Designing a minibinder for Arabidopsis HCS1

This site on HCS1, the chloroplastic biotin--protein ligase 1 of Arabidopsis thaliana, poses a mixed chemical problem. A strand offers backbone hydrogen bonds, while nearby helix and loop surfaces set nonpolar groups among polar and charged ones. An 86-residue minibinder has to accommodate them all.

Target sequence: AMESDASCSLVLCGKSSVETEVAKGLKNKNSLKLPDNTKVSLILESEAKNLVKDDDNSFNLSLFMNSIITHRFGRFLIWSPRLSSTHDVVSHNFSELPVGSVCVTDIQFKGRGRTKNVWESPKGCLMYSFTLEMEDGRVVPLIQYVVSLAVTEAVKDVCDKKGLPYIDVKIKWPNDLYVNGLKVGGILCTSTYRSKKFNVSVGVGLNVDNGQPTTCLNAVLKGMAPESNLLKREEILGAFFHKFEKFFDLFMDQGFKSLEELYYRTWLHSEQRVIVEDKVEDQVVQNVVTIQGLTSSGYLLAVGDDNQMYELHPDGNSFDFFKGLVRRKI

Starting binder: MTIKIRFKIEEMKMTVDMDIEVSDPEELAEIFRWLLELAEWWMAMEVEIEVEVEENGKTYKFTIKVSDPEEALRILEEIIKRIKEL

Backbone model:
């Protein structure tokens, strides 16, 4: 007997009639599946409008869709009040969904298979996953840096438009987001290759308004401007897709180099001096390196005291991030 | 003949899983060389490639761990030879 007695309702929402017709087709065919044989019920947004509860903390579908000005990304939305993984929804149904579809949930509980890398969220956390296509496998891993930049610029843009103080969201390599030394978000990318294209699924978690655990954007904002209006998940997500679509077009046309200057302005590691450990004949040797940026393959570029360039790679054996880096001469 | 290639790599908190289907051994060789070039570009230390061949109702499975490109190509040549004998 399976522990797959769980069921899941997915509300489908399209920006225009084109996406709405896609939603109707998916519902009629019952086309979406989840791992673990979770039973899936597809509900059109038009059918779900009378299900709005007095609880106003649910993701506001209309507010989000009204904010969308993109041509590709964010135009087809899948929502559920609770999911085990927004990433599973879009990745396992990639071919059935329009490219650029986004799945959002109010509460994401433990991920598939009890992995410790699963982003767990209380209500108020912005949890979403979306899809894209790429053709050049060499640059596929760099997409997570484009996503990171789009998140930080979206937060900046929303704060600016609302007359709020700047929240200094920093990027920690490779895919974490920080404010004041505390993690506020993370990015997870997976890709499959099919029909000569890389099908990329991107998951993002961002602590916008969750009450506890460590910090969130609204907690930081209250500390800076106690009387201010607070950030809404829908506003940030709308701004994210606006920024991401522009950055993605630049990235695909001109490569990551076109985004580097902006990226390094928000990057935690610019000119950071770190101690890395090398193993030479069973001995640990400590070397000081200065971080310069990213290599073309997406790893850390550093210069040693010998003025040689190095690429830094995760070792995976250390709980201290910087002690777990292994350098390779370029 | 149906030949399926599974290539999975986890780097920089990104997972790439490739499920490629080809119809003959020459196409397999081309895809395999492309996968090795991609792994080298990503500076991957160790890559695992699964090749599954289905012919005449029988399934044959080969697993190649690649830590040395020259060894991987030699193993590929042996796999192609065995596939052509099917």
């Amino acid at each position: 007997a399976m522990e797959s007695d769980a069921s899941c309702s997915l509300v489908l929402c399209g920006k225009s009639s084109v996406e709405t017709e896609v939603a109707k087709g998916l519902k009629n065919k019952n086309s979406l599946k989840l791992p673990d044989n979770t039973k899936v019920s597809l509900i059109l947004e038009s059918e779900a409008k009378n299900l709005v509860k007095d609880d106003d903390n649910s993701f506001n579908l209309s507010l989000f869709m009204n904010s969308i000005i993109t041509h590709r990304f964010g135009r087809f939305l899948i929502w559920s009040p609770r999911l085990s993984s927004t990433h599973d929804v879009v990745s396992h149904n990639f071919s059935e969904l329009p490219v650029g579809s986004v799945c959002v949930t109010d509460i994401q509980f433990k991920g598939r298979g009890r992995t410790k890398n699963v982003w767990e969220s209380p209500k108020g956390c912005l949890m979403y996953s979306f899809t894209l296509e790429m053709e050049d496998g060499r640059v596929v891993p760099l997409i997570q840096y484009v996503v990171s930049l789009a998140v930080t610029e979206a937060v900046k843009d929303v704060c600016d438009k609302k007359g709020l103080p700047y929240i200094d969201v920093k990027i920690k390599w490779p895919n974490d987001l920080y404010v004041n030394g505390l993690k506020v978000g993370g990015i997870l990318c997976t890709s499959t290759y099919r029909s000569k294209k890389f099908n990329v699924s991107v998951g993002v978690g961002l602590n916008v308004d969750n009450g506890q655990p460590t910090t969130c954007l609204n907690a930081v904002l209250k500390g800076m401007a106690p009387e201010s209006n607070l950030l809404k998940r829908e506003e940030i997500l709308g701004a994210f897709f606006h920024k991401f679509e522009k950055f993605f077009d630049l990235f695909m046309d001109q490569g990551f180099k076109s985004l580097e200057e902006l990226y390094y302005r928000t990057w935690l590691h610019s000119e950071q001096r770190v101690i890395v450990e090398d193993k030479v004949e069973d001995q640990v040797v400590q070397n000081v390196v200065t971080i310069q940026g990213l290599t073309s393959s997406g790893y850390l570029l550093a210069v040693g005291d010998d003025n040689q360039m190095y690429e830094l790679h995760p070792d995976g054996n250390s709980f201290d991030f910087f002690k777990g880096l292994v350098r390779r001469k370029i | 003949m149906t030949i399926k290639i599974r290539f999975k790599i986890e780097e920089m908190k990104m997972t790439v899983d490739m499920d490629i289907e080809v119809s003959d051994p020459e196409e397999l060789a081309e895809i395999f060389r492309w996968l090795l070039e991609l792994a080298e570009w990503w500076m991957a230390m160790e890559v695992e490639i699964e090749v599954e061949v289905e012919e005449n109702g029988k399934t044959y499975k080969f697993t190649i761990k690649v830590s040395d490109p020259e060894e991987a190509l030699r193993i590929l040549e042996e796999i192609i030879k065995r596939i052509k004998e099917l």

Every structure and every effect on binding described here is computed, not measured. Each mutant is made from the current lead, the best design so far, and compared with it. All mutations are in the binder.

1. Q: Keep, cut or indifferent: M to Y at position 12 with M to L at position 14? A: Cut; predicted binding worsens. In the starting binder, loop residue M12 rests against the target's P141, G298 and Y299, while M14, on the second strand, meets the target's V140, P141 and C189. Flexible methionines may fit where a ring or a branched chain does not, but the mutant cannot be placed reliably, and neither mutation can be blamed alone.

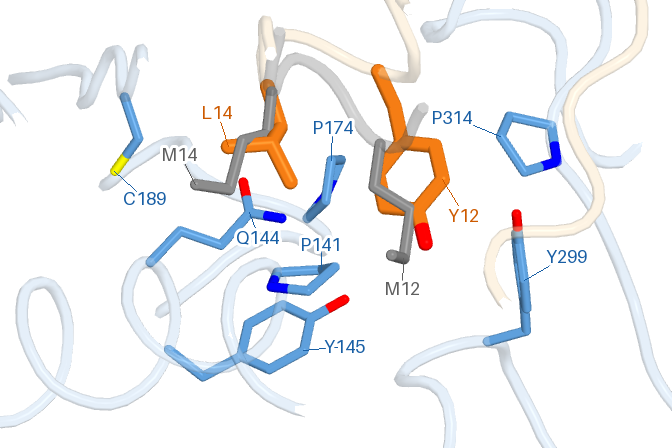
M to Y at position 12 and M to L at position 14 near target P141, C189 and Y299, with old side chains gray, new ones orange and target residues blue. The close-ups each come from a single predicted structure, whose polar contacts are dashed; only those that persist from model to model count as bonds in the text.

2. Q: Does M to Y at position 12 with K to H at position 13 improve recognition of the target? A: No; predicted recognition is about the same, so the current lead stays. The binder's K13 lies against the target's P174 and N175 and forms a salt bridge with its D176. Histidine is shorter and mostly neutral, but without a dependable model of the complex, contacts cannot explain the unchanged result.

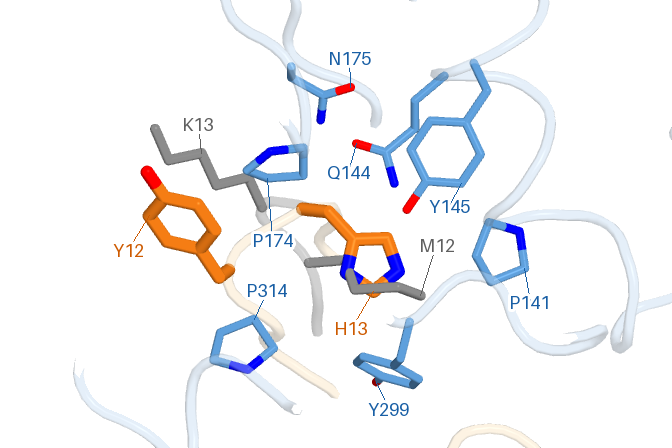
K to H at position 13 and M to Y at position 12, with target P141, P174, N175 and Y299.

3. Q: How is binding affected by M to F at position 12 with M to W at position 43? A: Positively, by prediction, and this becomes the current lead. The binder's F12 retains the target's P141 and Y299 and reaches its W173. In another binder loop, M43 touches the target's H313 and R328, whereas W43 meets its Y299, H313 and R327. Added aromatic packing plausibly outweighs the packing that binder K13 loses, though neither mutation is tested alone.

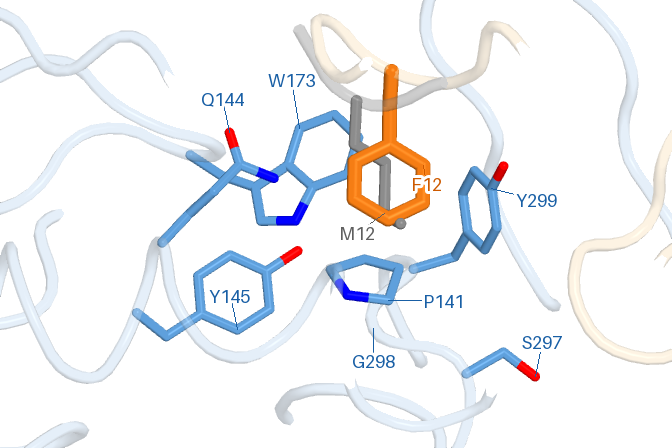
M to F at position 12, with target P141, W173 and Y299.

4. Q: If D to N at position 17 were made, would binding suffer? A: Yes, it is predicted to suffer. The binder's D17, on the second strand, pairs backbone to backbone with the target's S191 and Y193. Asparagine could make the same bonds, so they do not explain the loss. The missing charge may matter, but the mutant's placement is uncertain.

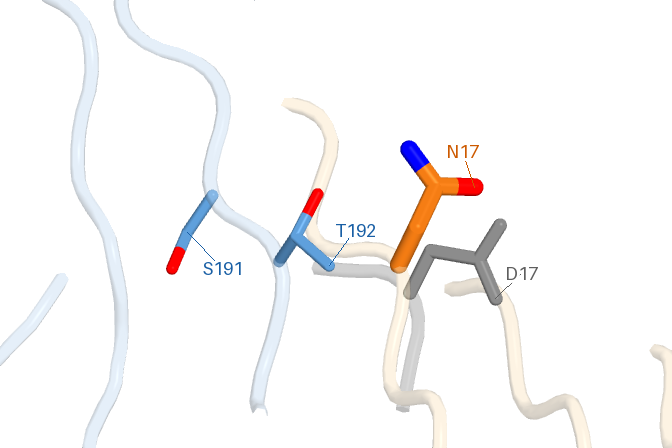
D to N at position 17, with target S191 and T192.

5. Q: True or false: D to Q at position 19 would cost some binding. A: True; predicted binding falls. The binder's D19, further along that strand, forms a salt bridge with the target's R194. Neutral glutamine only grazes that arginine and the neighbouring Y193. Binder F12 and V16 also lose packing, so charge may be just part of the cause.

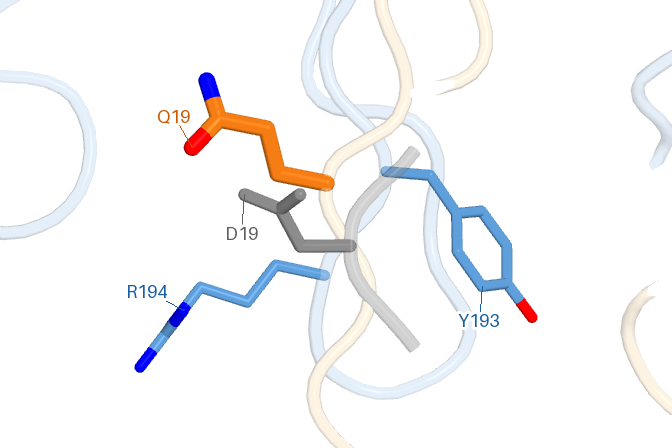
D to Q at position 19, with target Y193 and R194.

6. Q: Is the mutant with F to M at position 12 and L to V at position 38 a poorer binder than the current lead? A: Yes, it is predicted to be far poorer. It gives up the ring lying against the target's P141, W173 and Y299, and shortens a side chain in the first helix that covers the target's G137 and R138. Either could loosen the fit, but no trustworthy structure emerges.

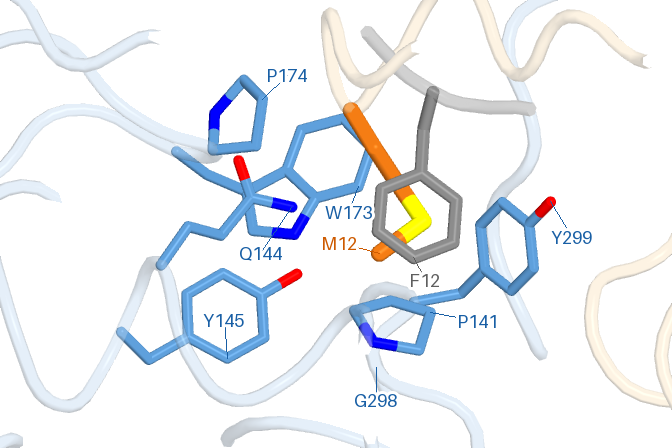
F to M at position 12, with target P141, W173 and Y299.

7. Q: What is the call on W to Y at position 42: keep, cut or indifferent? A: Cut; modelled binding worsens. The binder's W42, in the first helix, hydrogen-bonds to the backbone of target G137 and leans on target P141. Tyrosine does both and adds contact with target R138, but the backbone bond to target Y299 disappears. Binder F12 also leaves target W173, and binder K13 approaches the like charge of target R114. The larger indole may seat the whole interface better.

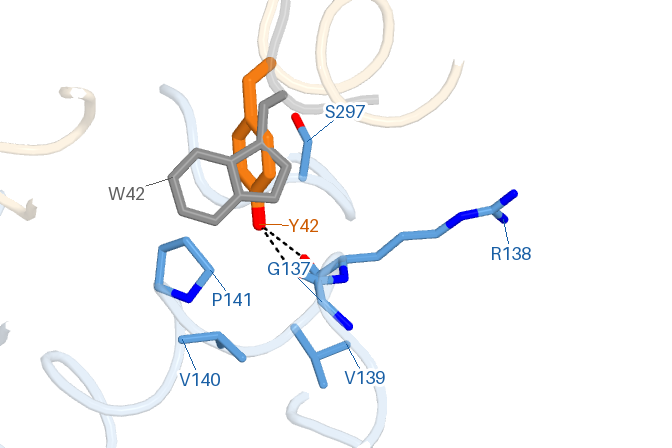
W to Y at position 42, with target G137, R138 and P141.

8. Q: Does D to E at position 19 confer improved recognition? A: Yes, predicted recognition improves greatly, making this the current lead. Glutamate keeps the charge on a longer arm, yet loses the salt bridge to target R194 and merely brushes target Y193. The contacts do not explain the gain, although the contrast with glutamine suggests that negative charge matters here.

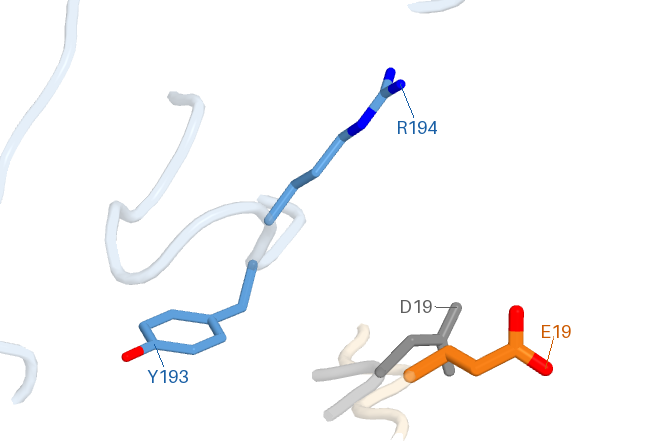
D to E at position 19, with target Y193 and R194.

9. Q: How does binding respond to V to Q at position 16, E to P at position 37 and W to A at position 41? A: Very negatively, in the prediction. The binder's V16 sits against the target's S191 and F198, and binder W41 against the target's R138, S296 and S297. Glutamine adds polarity and alanine removes a broad ring. Binder E37 makes no lasting contact, but proline could disrupt its helix. With no reliable complex, all remain possible causes.

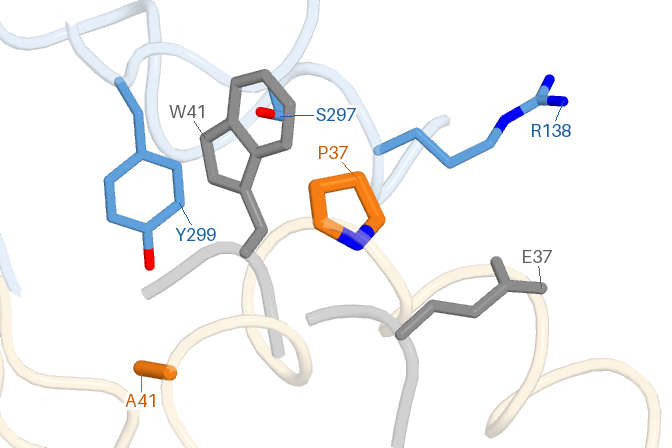
W to A at position 41 and E to P at position 37 near target R138, S297 and Y299, with the old binder overlaid on the new pose.

10. Q: Would binding suffer from F to V at position 12, V to T at position 16 and W to F at position 42? A: Yes, it is expected to suffer badly. Valine lacks the ring that reaches target W173, threonine brings a hydroxyl to the position facing target F198, and phenylalanine cannot donate the side-chain hydrogen bond to target G137. These are only candidate reasons, since the binding geometry is unresolved.

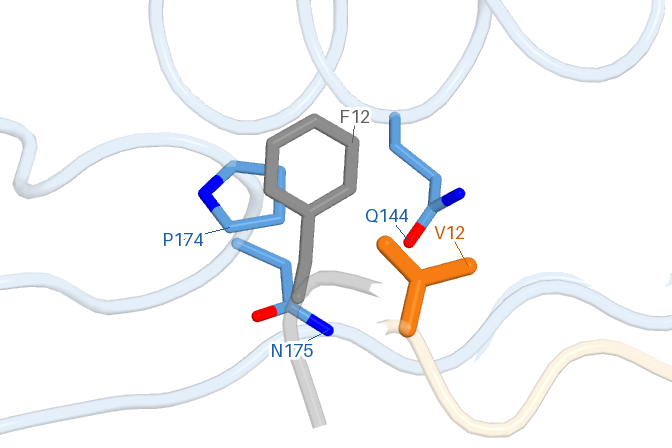
F to V at position 12 near target Q144, P174 and N175, with the old binder overlaid on the new pose.

11. Q: True or false: F to N at position 12 with W to E at positions 41 and 42 would cost some binding. A: True; the computed loss is large. Rings that cover the target's R138, P141 and W173 give way to polar or charged groups, which are costly to take out of water. That is a likely reason, though no convincing complex is available to confirm it.

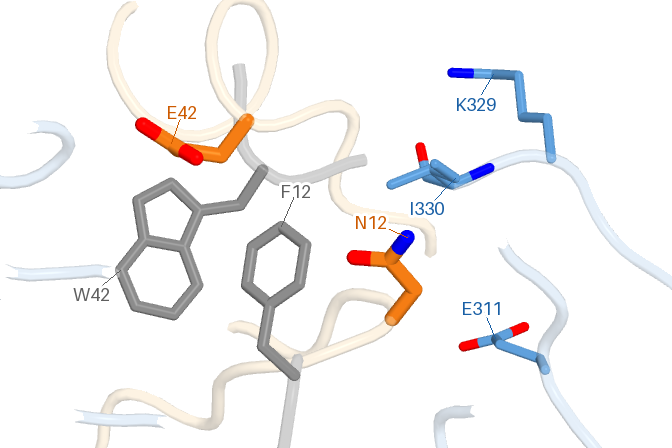
F to N at position 12 and W to E at position 42 near target E311, K329 and I330, with the old binder overlaid on the new pose.

12. Q: Do E to V at position 11, T to L at position 15 and V to I at position 16 make a poorer binder than the current lead? A: No, a far better one by prediction, and it becomes the current lead. On the first strand, position 11 trades a hydrogen bond to target Y299 for packing against target P141. Binder L15 preserves backbone pairing with target C189 and S191, and binder I16 stays against target S191 and F198. Binder F12 gains the target's Y145 and P174, while binder M14 exchanges the target's P141 for its I143. Together the mutations seem to give a snugger nonpolar fit.

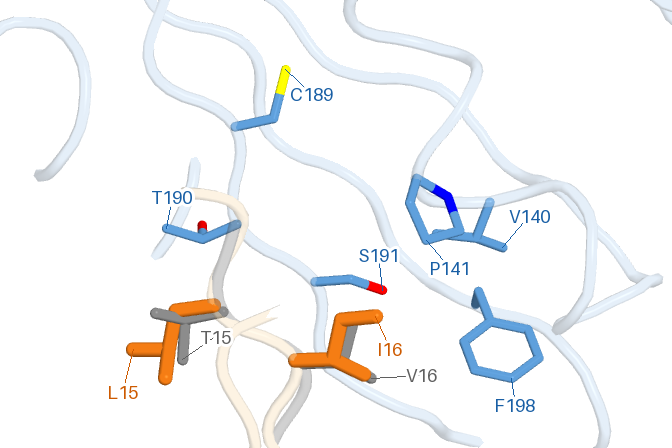
V to I at position 16 and T to L at position 15, with target C189, S191 and F198.

13. Q: Keep, cut or indifferent: W to M at position 34, W to E at position 41 and W to I at position 42? A: Cut; predicted binding worsens sharply. Position 34 loses its hold on the target's Y193 and F198, and position 42 its hydrogen bonds to the target's G137 and Y299. Binder E41 gains a salt bridge with target R138, apparently too little to make up for the missing rings.

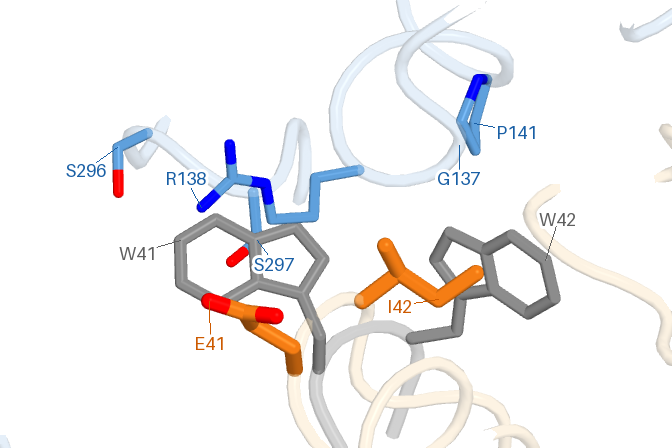
W to I at position 42 and W to E at position 41, with target G137, R138, P141 and S297.

14. Q: Does W to A at position 41 with W to V at position 42 improve recognition? A: No, modelled recognition is far worse. Both small residues touch target R138, but the indole hydrogen bonds to the backbone of target G137 and R138 vanish, as does packing against target S296 and S297. As in the previous mutant, binder L15 loses its pairing with target C189, suggesting that the helix's rings help hold the strand in place.

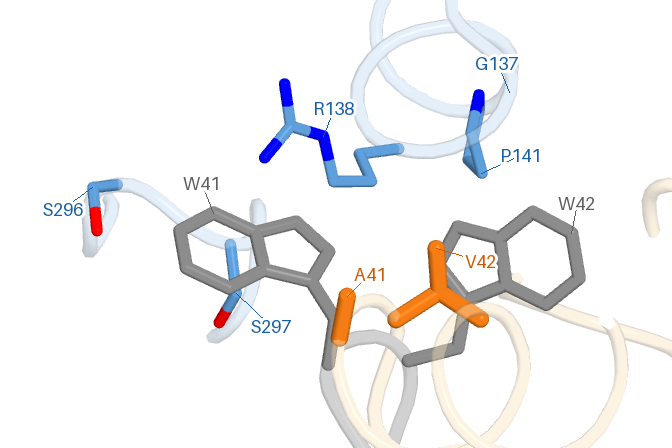
W to V at position 42 and W to A at position 41, with target G137, R138, S296 and S297.

The best design overall is mutant 12, which carries V11, F12, L15, I16, E19 and W43. Its interface is modelled with confidence, and it is predicted to bind far better than the start.

Final binder: MTIKIRFKIEVFKMLIDMEIEVSDPEELAEIFRWLLELAEWWWAMEVEIEVEVEENGKTYKFTIKVSDPEEALRILEEIIKRIKEL

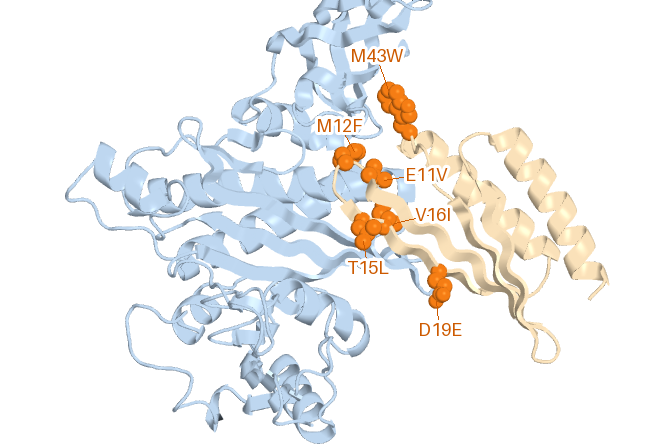
The whole final complex, with the target pale blue, the binder pale orange and side chains that differ from the start as orange spheres.

The predictions favor a binder strand whose backbone, at positions 15 and 17, pairs with the target's strand at C189 and S191. Nonpolar side chains flank this pairing: binder M14 against target V140 and I143, and binder I16, M18, I20 and W34 around target Y193 and F198. They also favor, in combination, valine at position 11, leucine at 15, phenylalanine at 12 between target P141, W173 and Y299, and tryptophan at 43 beside target H313.

On the binder's helix, the favored set is L38, W41 and W42, covering target G137 and R138, with the indoles donating hydrogen bonds to their backbone. Acidic residues fare better than amides at positions 17 and 19, with glutamate preferred at 19. The predictions argue against replacing the interface rings with small or polar side chains, even where a salt bridge is gained.